# Reading a minibinder's interface with a Thalassospira aldolase

The starting design was a 77-residue minibinder that laid two helices against a mostly helical site on an aldolase from Thalassospira. The target sequence used here may represent just one domain of that protein. Every structure and binding outcome described here was predicted by computer, and none was measured.

Target sequence: MSSFNERERGFEAKYSFDLEQDFRVETHLYKMLVQWAGEQMGMSQEECQDYTRKIIGEVVANPRENGVVALLMADFGSRNIDVTASTLNAKLEELRPVARAEVLS

Starting design: SELEEELRELEEEIRALRFILRALFLWLSVVEEELEAGEEGSEEKERLLRIIRRMIRTARRELVAAIIRYRRVRARA

The two are predicted to dock like this:
Amino acid sequence: MSSFNERERGFEAKYSFDLEQDFRVETHLYKMLVQWAGEQMGMSQEECQDYTRKIIGEVVANPRENGVVALLMADFGSRNIDVTASTLNAKLEELRPVARAEVLS
Amino acid sequence: SELEEELRELEEEIRALRFILRALFLWLSVVEEELEAGEEGSEEKERLLRIIRRMIRTARRELVAAIIRYRRVRARA
């Protein structure tokens, strides 16, 4: 078997592992973002857990592009909370390394 | 061209598979959390987890294959 075939098989295995980790990090990141958003809405910890389940459930039931962010922006608007899309995206990027560290630990 | 069309089809497939996998991992996380909390229907939720994990394995395998094929086709273009 040539070294090309061995390298190809090794690439597939590593790429599959990295891909899985990326999805797990992204999932954790969005759950953290929803929890933060619930806190901005004045929710208790229990209410934040229920809110996260609600938002994630809605995205799963009706998947759409940028679904978590869109749902959060709608809820901020309906509650007259002054959180812009720019602020929300900045928070997302702030949380990303934290989420990555927690998943990889 | 024929190669350009194949690349576009693969990009669409990759986008669709990433979209599906994002939804599946979100769903997985919700069900896992419910089981850890000891909520009702744990046997049904365990069955659901096995289904979700199988769907993830299938979609992930397809995504990796599509990405590898994309790189091979692009290298020829």
């Amino acid at each position: 078997m040539s070294s090309f075939n061995e390298r190809e098989r090794g690439f597939e295995a590593k790429y599959s592992f990295d891909l899985e980790q990326d999805f797990r990090v992204e999932t954790h990141l969005y759950k953290m973002l929803v929890q933060w958003a619930g806190e901005q809405m004045g929710m208790s910890q229990e209410e934040c857990q229920d809110y996260t389940r609600k938002i994630i459930g809605e995205v799963v039931a009706n998947p759409r592009e940028n679904g978590v962010v869109a749902l959060l922006m709608a809820d901020f608007g309906s509650r007259n909370i002054d959180v812009t899309a720019s602020t929300l995206n900045a928070k997302l990027e702030e949380l990303r390394p934290v989420a990555r560290a927690e998943v990889l630990s | 061209s024929e190669l350009e069309e194949e690349l576009r089809e693969l990009e669409e497939e990759i986008r669709a598979l990433r979209f599906i996998l994002r939804a599946l991992f979100l769903w997985l996380s919700v069900v896992e959390e419910e089981l850890e909390a000891g909520e009702e229907g744990s046997e049904e939720k365990e069955r659901l987890l096995r289904i979700i994990r199988r769907m993830i394995r299938t979609a992930r395998r397809e995504l990796v294959a599509a990405i590898i094929r994309y790189r091979r086709v692009r290298a020829r273009a």

On the binder's first helix, Arg18, Leu21, Arg22 and Phe25 gathered around target Phe23, while binder Leu26, Trp27 and Val30 covered a patch formed by target Thr27, Ile56 and Val60. The second helix ran along the target from Glu8 to Phe23, and salt bridges dotted the interface.

Each step tested one replacement in the binder against the reference, meaning the best design up to that point.

## 1. Leu21Phe

Leu21Phe, in the first helix, sharply decreased predicted affinity. Leucine had rested against target Phe23, and the larger ring reached target Leu19 as well. On the second helix, however, binder Leu63 lost its contact with Phe23 and binder Arg60 its hydrogen bond to target Ser16. The extra bulk may have crowded its neighbours.

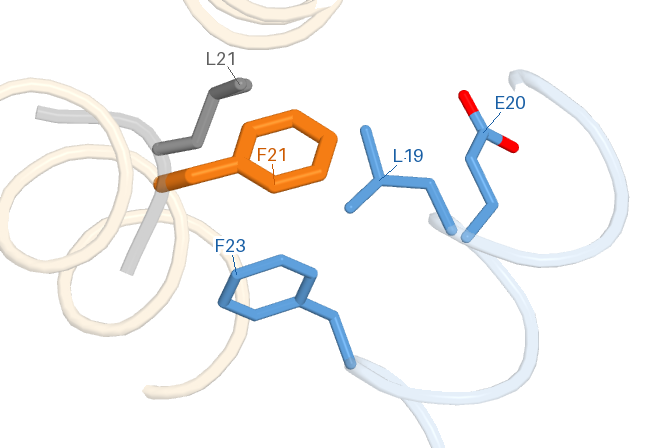
Leu21Phe beside target Leu19, Glu20 and Phe23, with the old side chain in gray, the new one in orange and target residues in blue. In every panel, a dashed line is a polar contact in that particular model; only those that persist from model to model count as bonds in the text.

## 2. Ser29Glu

Ser29Glu made a much poorer predicted binder. The serine, on the first helix, had touched target Lys31. Glutamate touched both Lys31 and target Thr27 but formed no salt bridge, while binder Arg22 slipped off target Phe23. A longer, charged side chain may have been hard to accommodate without that electrostatic reward.

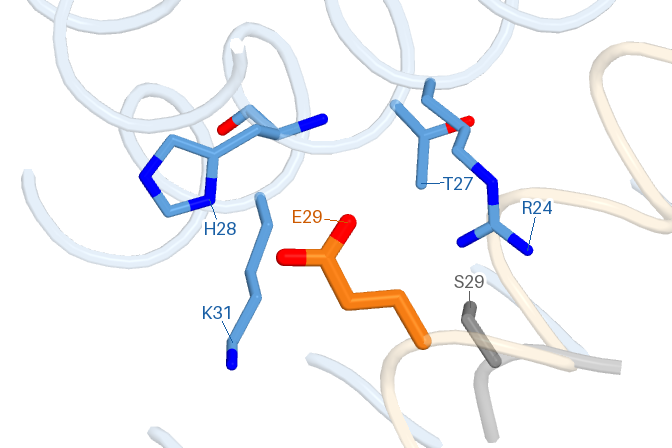
Ser29Glu with target Arg24, Thr27, His28 and Lys31.

## 3. Arg60Tyr

Predicted affinity decreased with Arg60Tyr, in the second helix. Arginine had made a hydrogen bond to target Ser16 and a salt bridge with target Glu20. Tyrosine instead lay against target Leu19, Glu20 and Phe23 and hydrogen-bonded to the Glu20 backbone. These contacts alone did not explain the decline, though the rigid ring may have shifted the fit, since binder Ser29 parted from target Lys31.

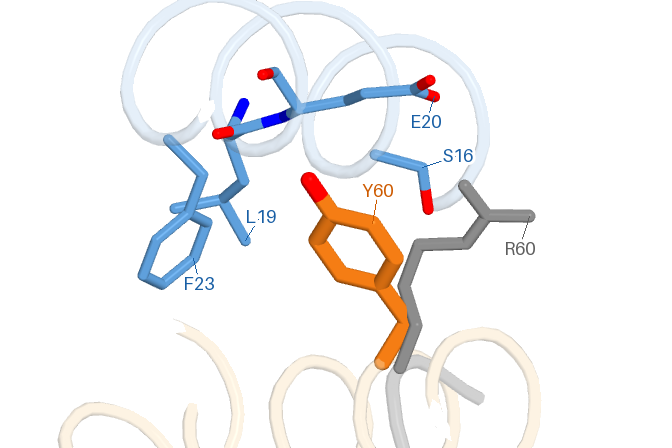
Arg60Tyr among target Ser16, Leu19, Glu20 and Phe23.

## 4. Phe25Glu

Phe25Glu brought a large decrease in predicted affinity. From the first helix, phenylalanine had spanned target Glu20, Phe23 and Arg24, whereas glutamate met only Phe23. Binder Arg60 also lost its hydrogen bond and salt bridge. Removing the broad ring was probably the main cost, perhaps compounded by placing a negative charge near Glu20.

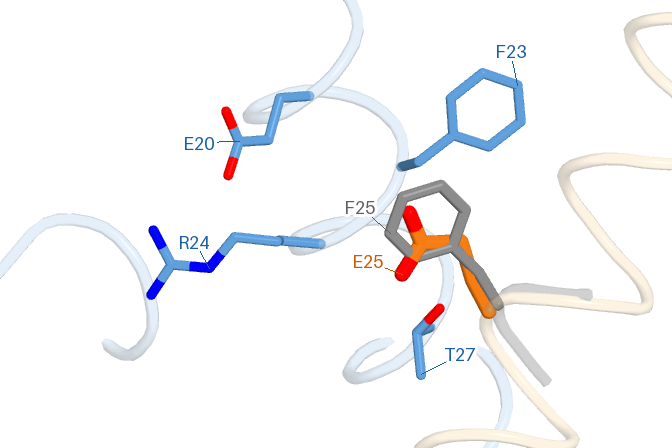
Phe25Glu with target Glu20, Phe23, Arg24 and Thr27.

## 5. Phe25Arg

With Phe25Arg, the design was again a far poorer predicted binder. Arginine formed a salt bridge with target Glu20 and still touched target Phe23, but the ring's packing against Glu20 and target Arg24 was gone. A complementary charge apparently could not substitute for a flat, nonpolar face.

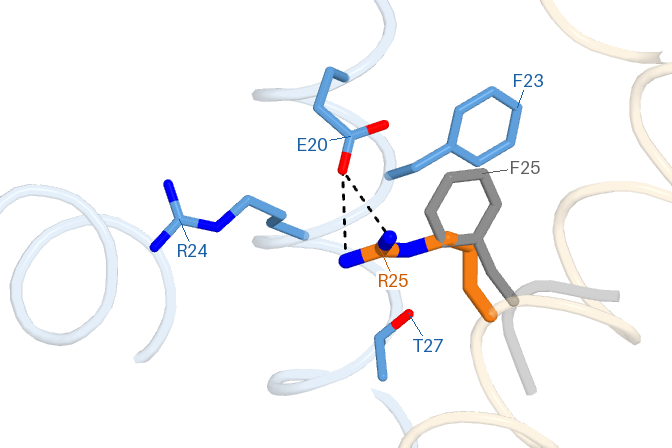
Phe25Arg beside target Glu20, Phe23, Arg24 and Thr27.

## 6. Arg18Lys

Arg18Lys left predicted affinity essentially unchanged. Both side chains reached from the first helix to target Phe23, suggesting that either one's hydrocarbon stem could serve. Elsewhere, binder Val64 gained contact with target Tyr15, and binder Arg71 lost contact with target Phe11. The starting design remained the reference.

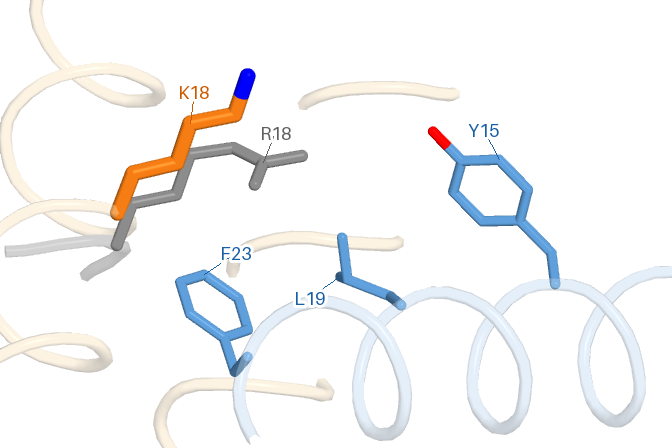
Arg18Lys with target Tyr15, Leu19 and Phe23.

## 7. Leu26Ser

After Leu26Ser, predicted affinity decreased steeply. Leucine had nestled against target Thr27 and Ile56, while serine only grazed them and target Val60. Binder Arg22 and Leu63 also lost packing. A small, polar side chain probably left this largely hydrophobic patch underfilled and loosened its surroundings.

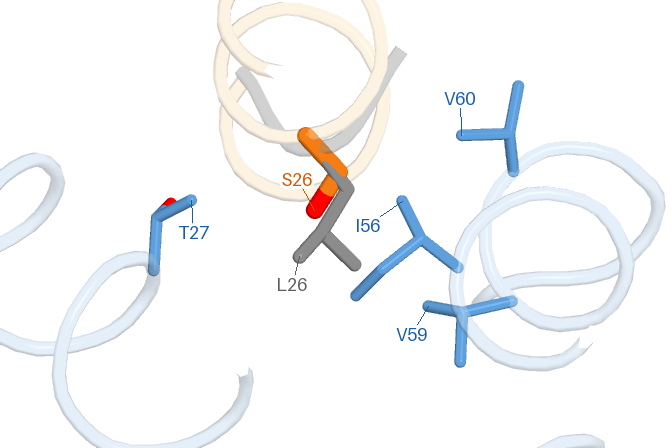
Leu26Ser facing target Thr27, Ile56, Val59 and Val60.

## 8. Val64Ser

Val64Ser, on the second helix, yielded a poorer predicted binder. Valine had sat against target Ser16, but serine merely brushed target Glu12, Tyr15 and Ser16. The salt bridge from binder loop residue Glu39 to target Arg53 also disappeared. Valine's branched, nonpolar bulk seemed useful even opposite a polar residue.

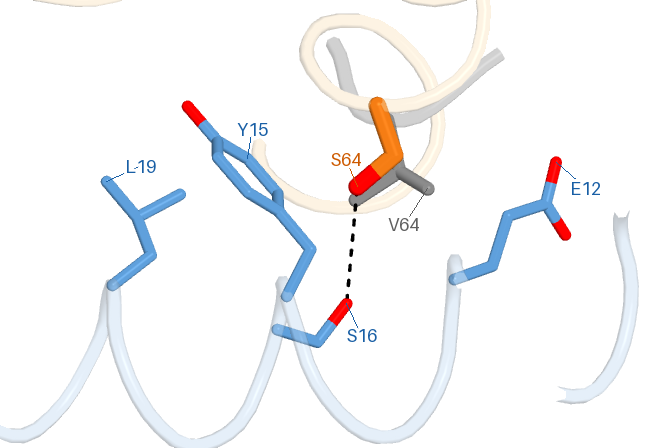
Val64Ser with target Glu12, Tyr15, Ser16 and Leu19.

## 9. Phe25Ile

Phe25Ile greatly decreased predicted affinity. The ring had covered target Glu20, Phe23 and Arg24, but the isoleucine variant could not be placed reliably on the target, leaving no new contacts to interpret. The outcome suggested that hydrophobicity alone was insufficient here.

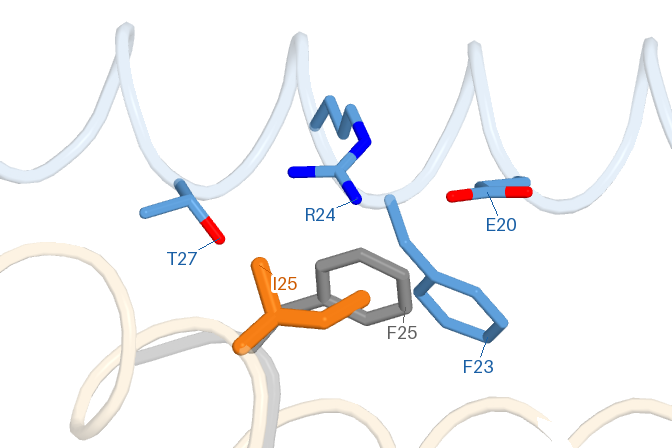
Phe25Ile with target Glu20, Phe23, Arg24 and Thr27.

## 10. Leu21Val

Predicted affinity held steady with Leu21Val, which was not kept. Valine preserved leucine's contact with target Phe23, although binder Arg60 lost its hydrogen bond to target Ser16. Taken with step 1, this suggested that the position tolerated a smaller aliphatic side chain much more readily than a large ring.

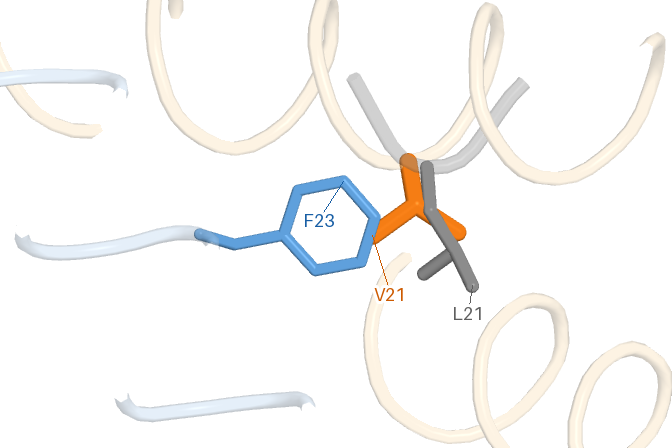
Leu21Val next to target Phe23.

## 11. Phe25Leu

Phe25Leu produced a much poorer predicted binder. As with isoleucine, no trustworthy arrangement of the complex emerged. With acidic, basic and aliphatic replacements all faring badly, the likeliest reading was that the surface across target Glu20, Phe23 and Arg24 suited the size and flatness of phenylalanine.

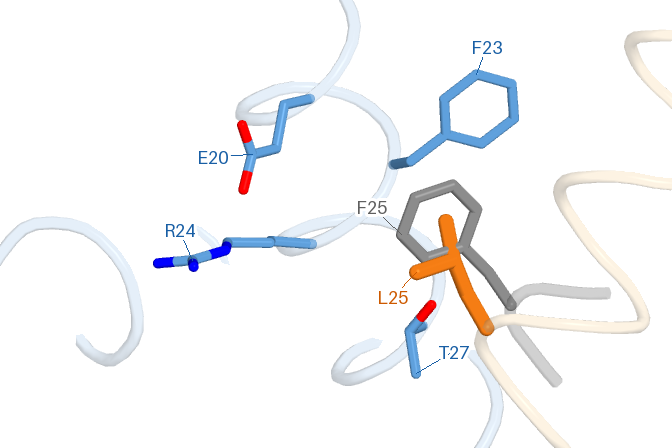
Phe25Leu alongside target Glu20, Phe23, Arg24 and Thr27.

## 12. Leu63Phe

Leu63Phe, in the second helix, made no clear difference to predicted affinity. Leucine had touched target Leu19 and Phe23, while the ring retained only Leu19. Binder Val64 picked up target Tyr15, and binder Ser29 let go of target Lys31. The larger side chain seemed to redistribute packing without benefit, and the reference stayed the same.

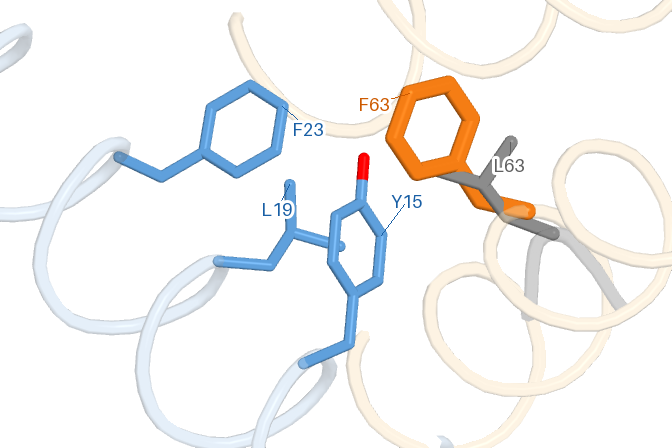
Leu63Phe with target Tyr15, Leu19 and Phe23.

## 13. Ala16Asp

Ala16Asp, in the first helix, sharply increased predicted affinity. Alanine had made no consistent contact, whereas aspartate formed a salt bridge with Arg64 in a target loop. Binder Arg22 traded target Phe23 for Tyr30, binder Leu26 reached target Val59, and binder Arg71 left target Phe11. The new charge pair plausibly anchored this end of the interface. This design became the reference, and Asp16 was carried forward.

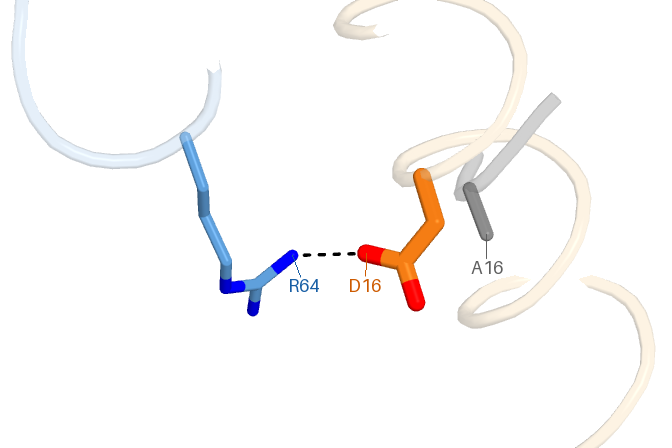
Ala16Asp beside target Arg64.

## 14. Ala65Arg

Adding Ala65Arg gave a comparable predicted binder, so it was not retained. The alanine, on the second helix, had no lasting contact with the target, and arginine formed a salt bridge with target Glu12. Such a bridge need not pay off, and here the cost of immobilising a flexible side chain and displacing water may have cancelled the attraction.

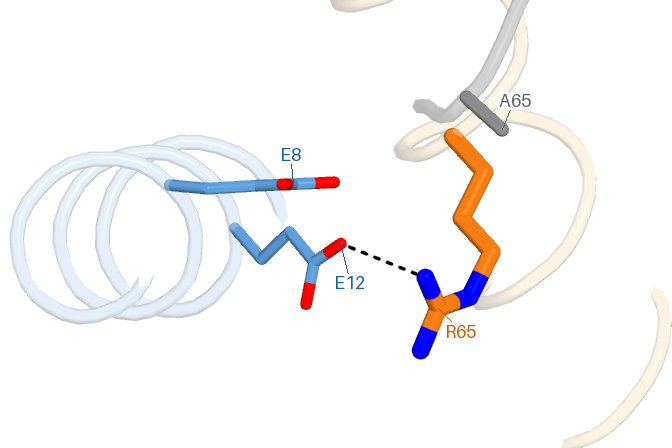
Ala65Arg with target Glu8 and Glu12.

## 15. Glu33Asp

With Glu33Asp, predicted affinity stayed about level. The shorter acid kept the salt bridge from the first helix to target Lys31, so side-chain length seemed to matter little within this pair. The reference retained glutamate.

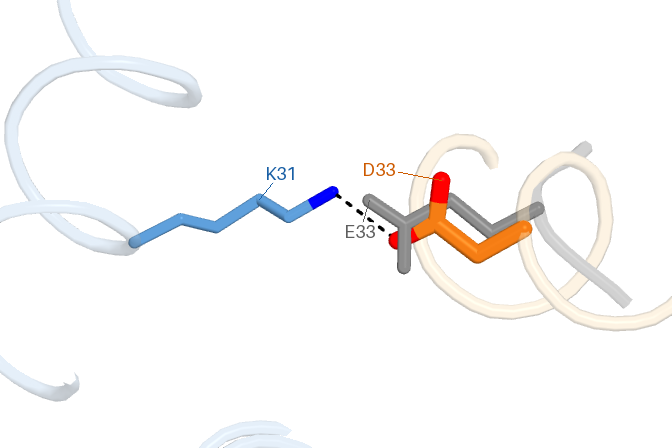
Glu33Asp next to target Lys31.

## 16. Arg15Val

Arg15Val had no appreciable effect on predicted affinity and was not adopted. Neither residue made steady contact with the target from this first-helix position, which probably explained why such a large chemical change mattered so little.

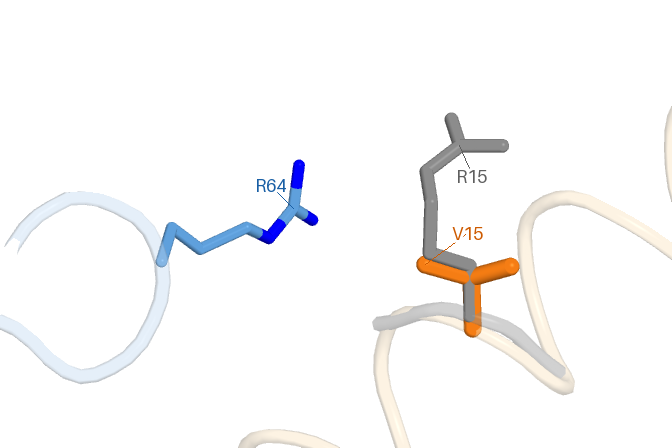
Arg15Val with target Arg64.

## 17. Arg60Leu

Arg60Leu made a better predicted binder. Leucine gave up arginine's hydrogen bond to target Ser16 and its salt bridge with target Glu20, but stayed against Glu20 and added contact with target Phe23. Tyrosine had also reached Phe23 in step 3 and fared worse, although that was without Asp16. A compact aliphatic group may therefore have suited this space better than a long charged chain or a bulky ring. Leu60 joined Asp16 in the reference.

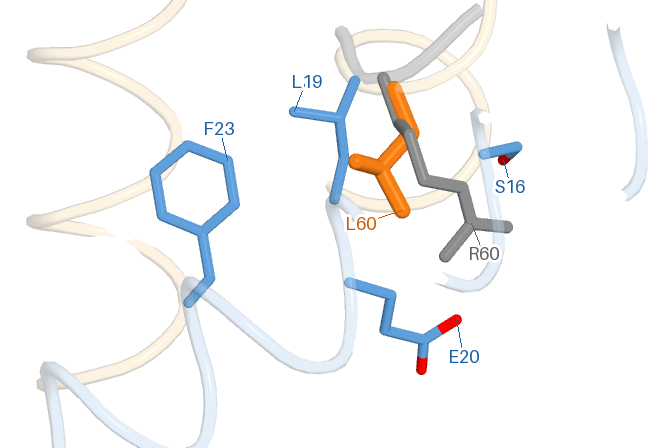
Arg60Leu among target Ser16, Leu19, Glu20 and Phe23.

## 18. Phe19Ala

Phe19Ala, in the first helix, left predicted affinity about where it was. Phenylalanine had lain against target loop residues Pro63 and Arg64, and alanine kept only Pro63. New packing by binder Asp16 on Arg64 and binder Ala23 on target Val59 may have compensated. Phenylalanine stayed in the reference.

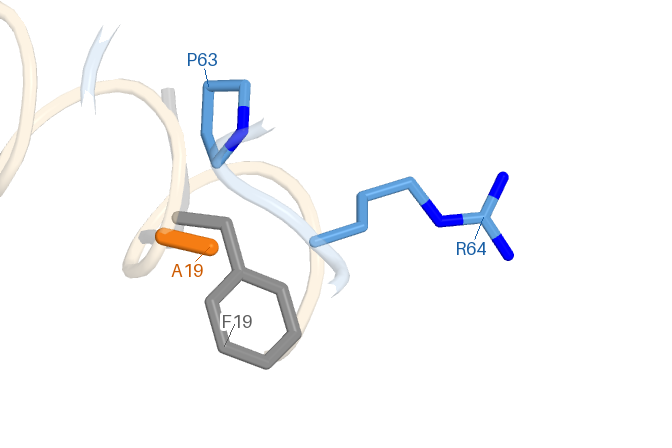
Phe19Ala with target Pro63 and Arg64.

## 19. Arg18Lys

Arg18Lys, now tested alongside Asp16 and Leu60, again gave a similar predicted binder and was not kept. This time lysine only skimmed target Phe23, where arginine had rested against it, suggesting that this particular contact contributed little.

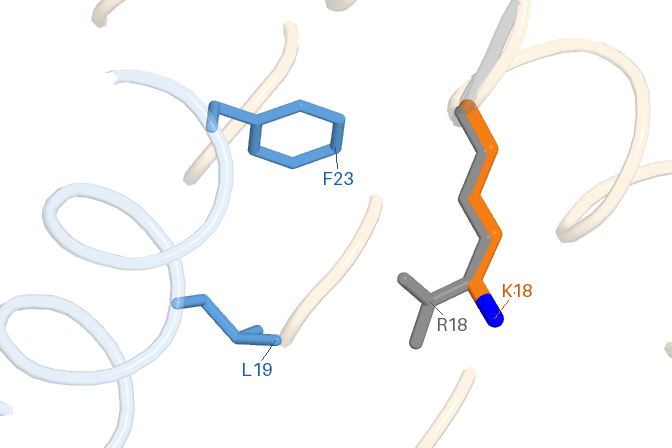
Arg18Lys beside target Leu19 and Phe23.

## The resulting design

The best design overall was Ala16Asp/Arg60Leu, a far better predicted binder than the start, with a confidently modelled interface.

Final sequence: SELEEELRELEEEIRDLRFILRALFLWLSVVEEELEAGEEGSEEKERLLRIIRRMIRTALRELVAAIIRYRRVRARA

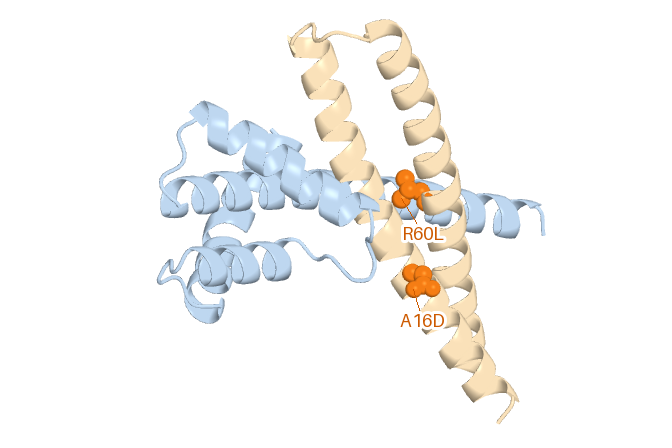
The whole final complex, with the target in pale blue, the binder in pale orange and the Ala16Asp/Arg60Leu side chains as orange spheres.

## What this target wants from a binder

The predictions favored well-fitted nonpolar packing around target Phe23 and across target Thr27, Ile56 and Val59. Binder Phe25 appeared central, since no tested replacement could stand in for its aromatic ring. Leucine was preferred at binder positions 26 and 60, leucine or valine at 21, and valine over serine at 64.

Charge helped selectively. The predictions strongly favored aspartate at binder position 16, opposite target Arg64, and accepted either acid at 33, opposite target Lys31. An added salt bridge from binder position 65 brought no clear gain, and binder positions 15, 18, 19 and 63 tolerated the replacements tried.

The binder changes to avoid, by these predictions, were removing the ring at 25, shrinking 26 or 64 to serine, putting glutamate at 29, and introducing bulky aromatics at 21 or 60.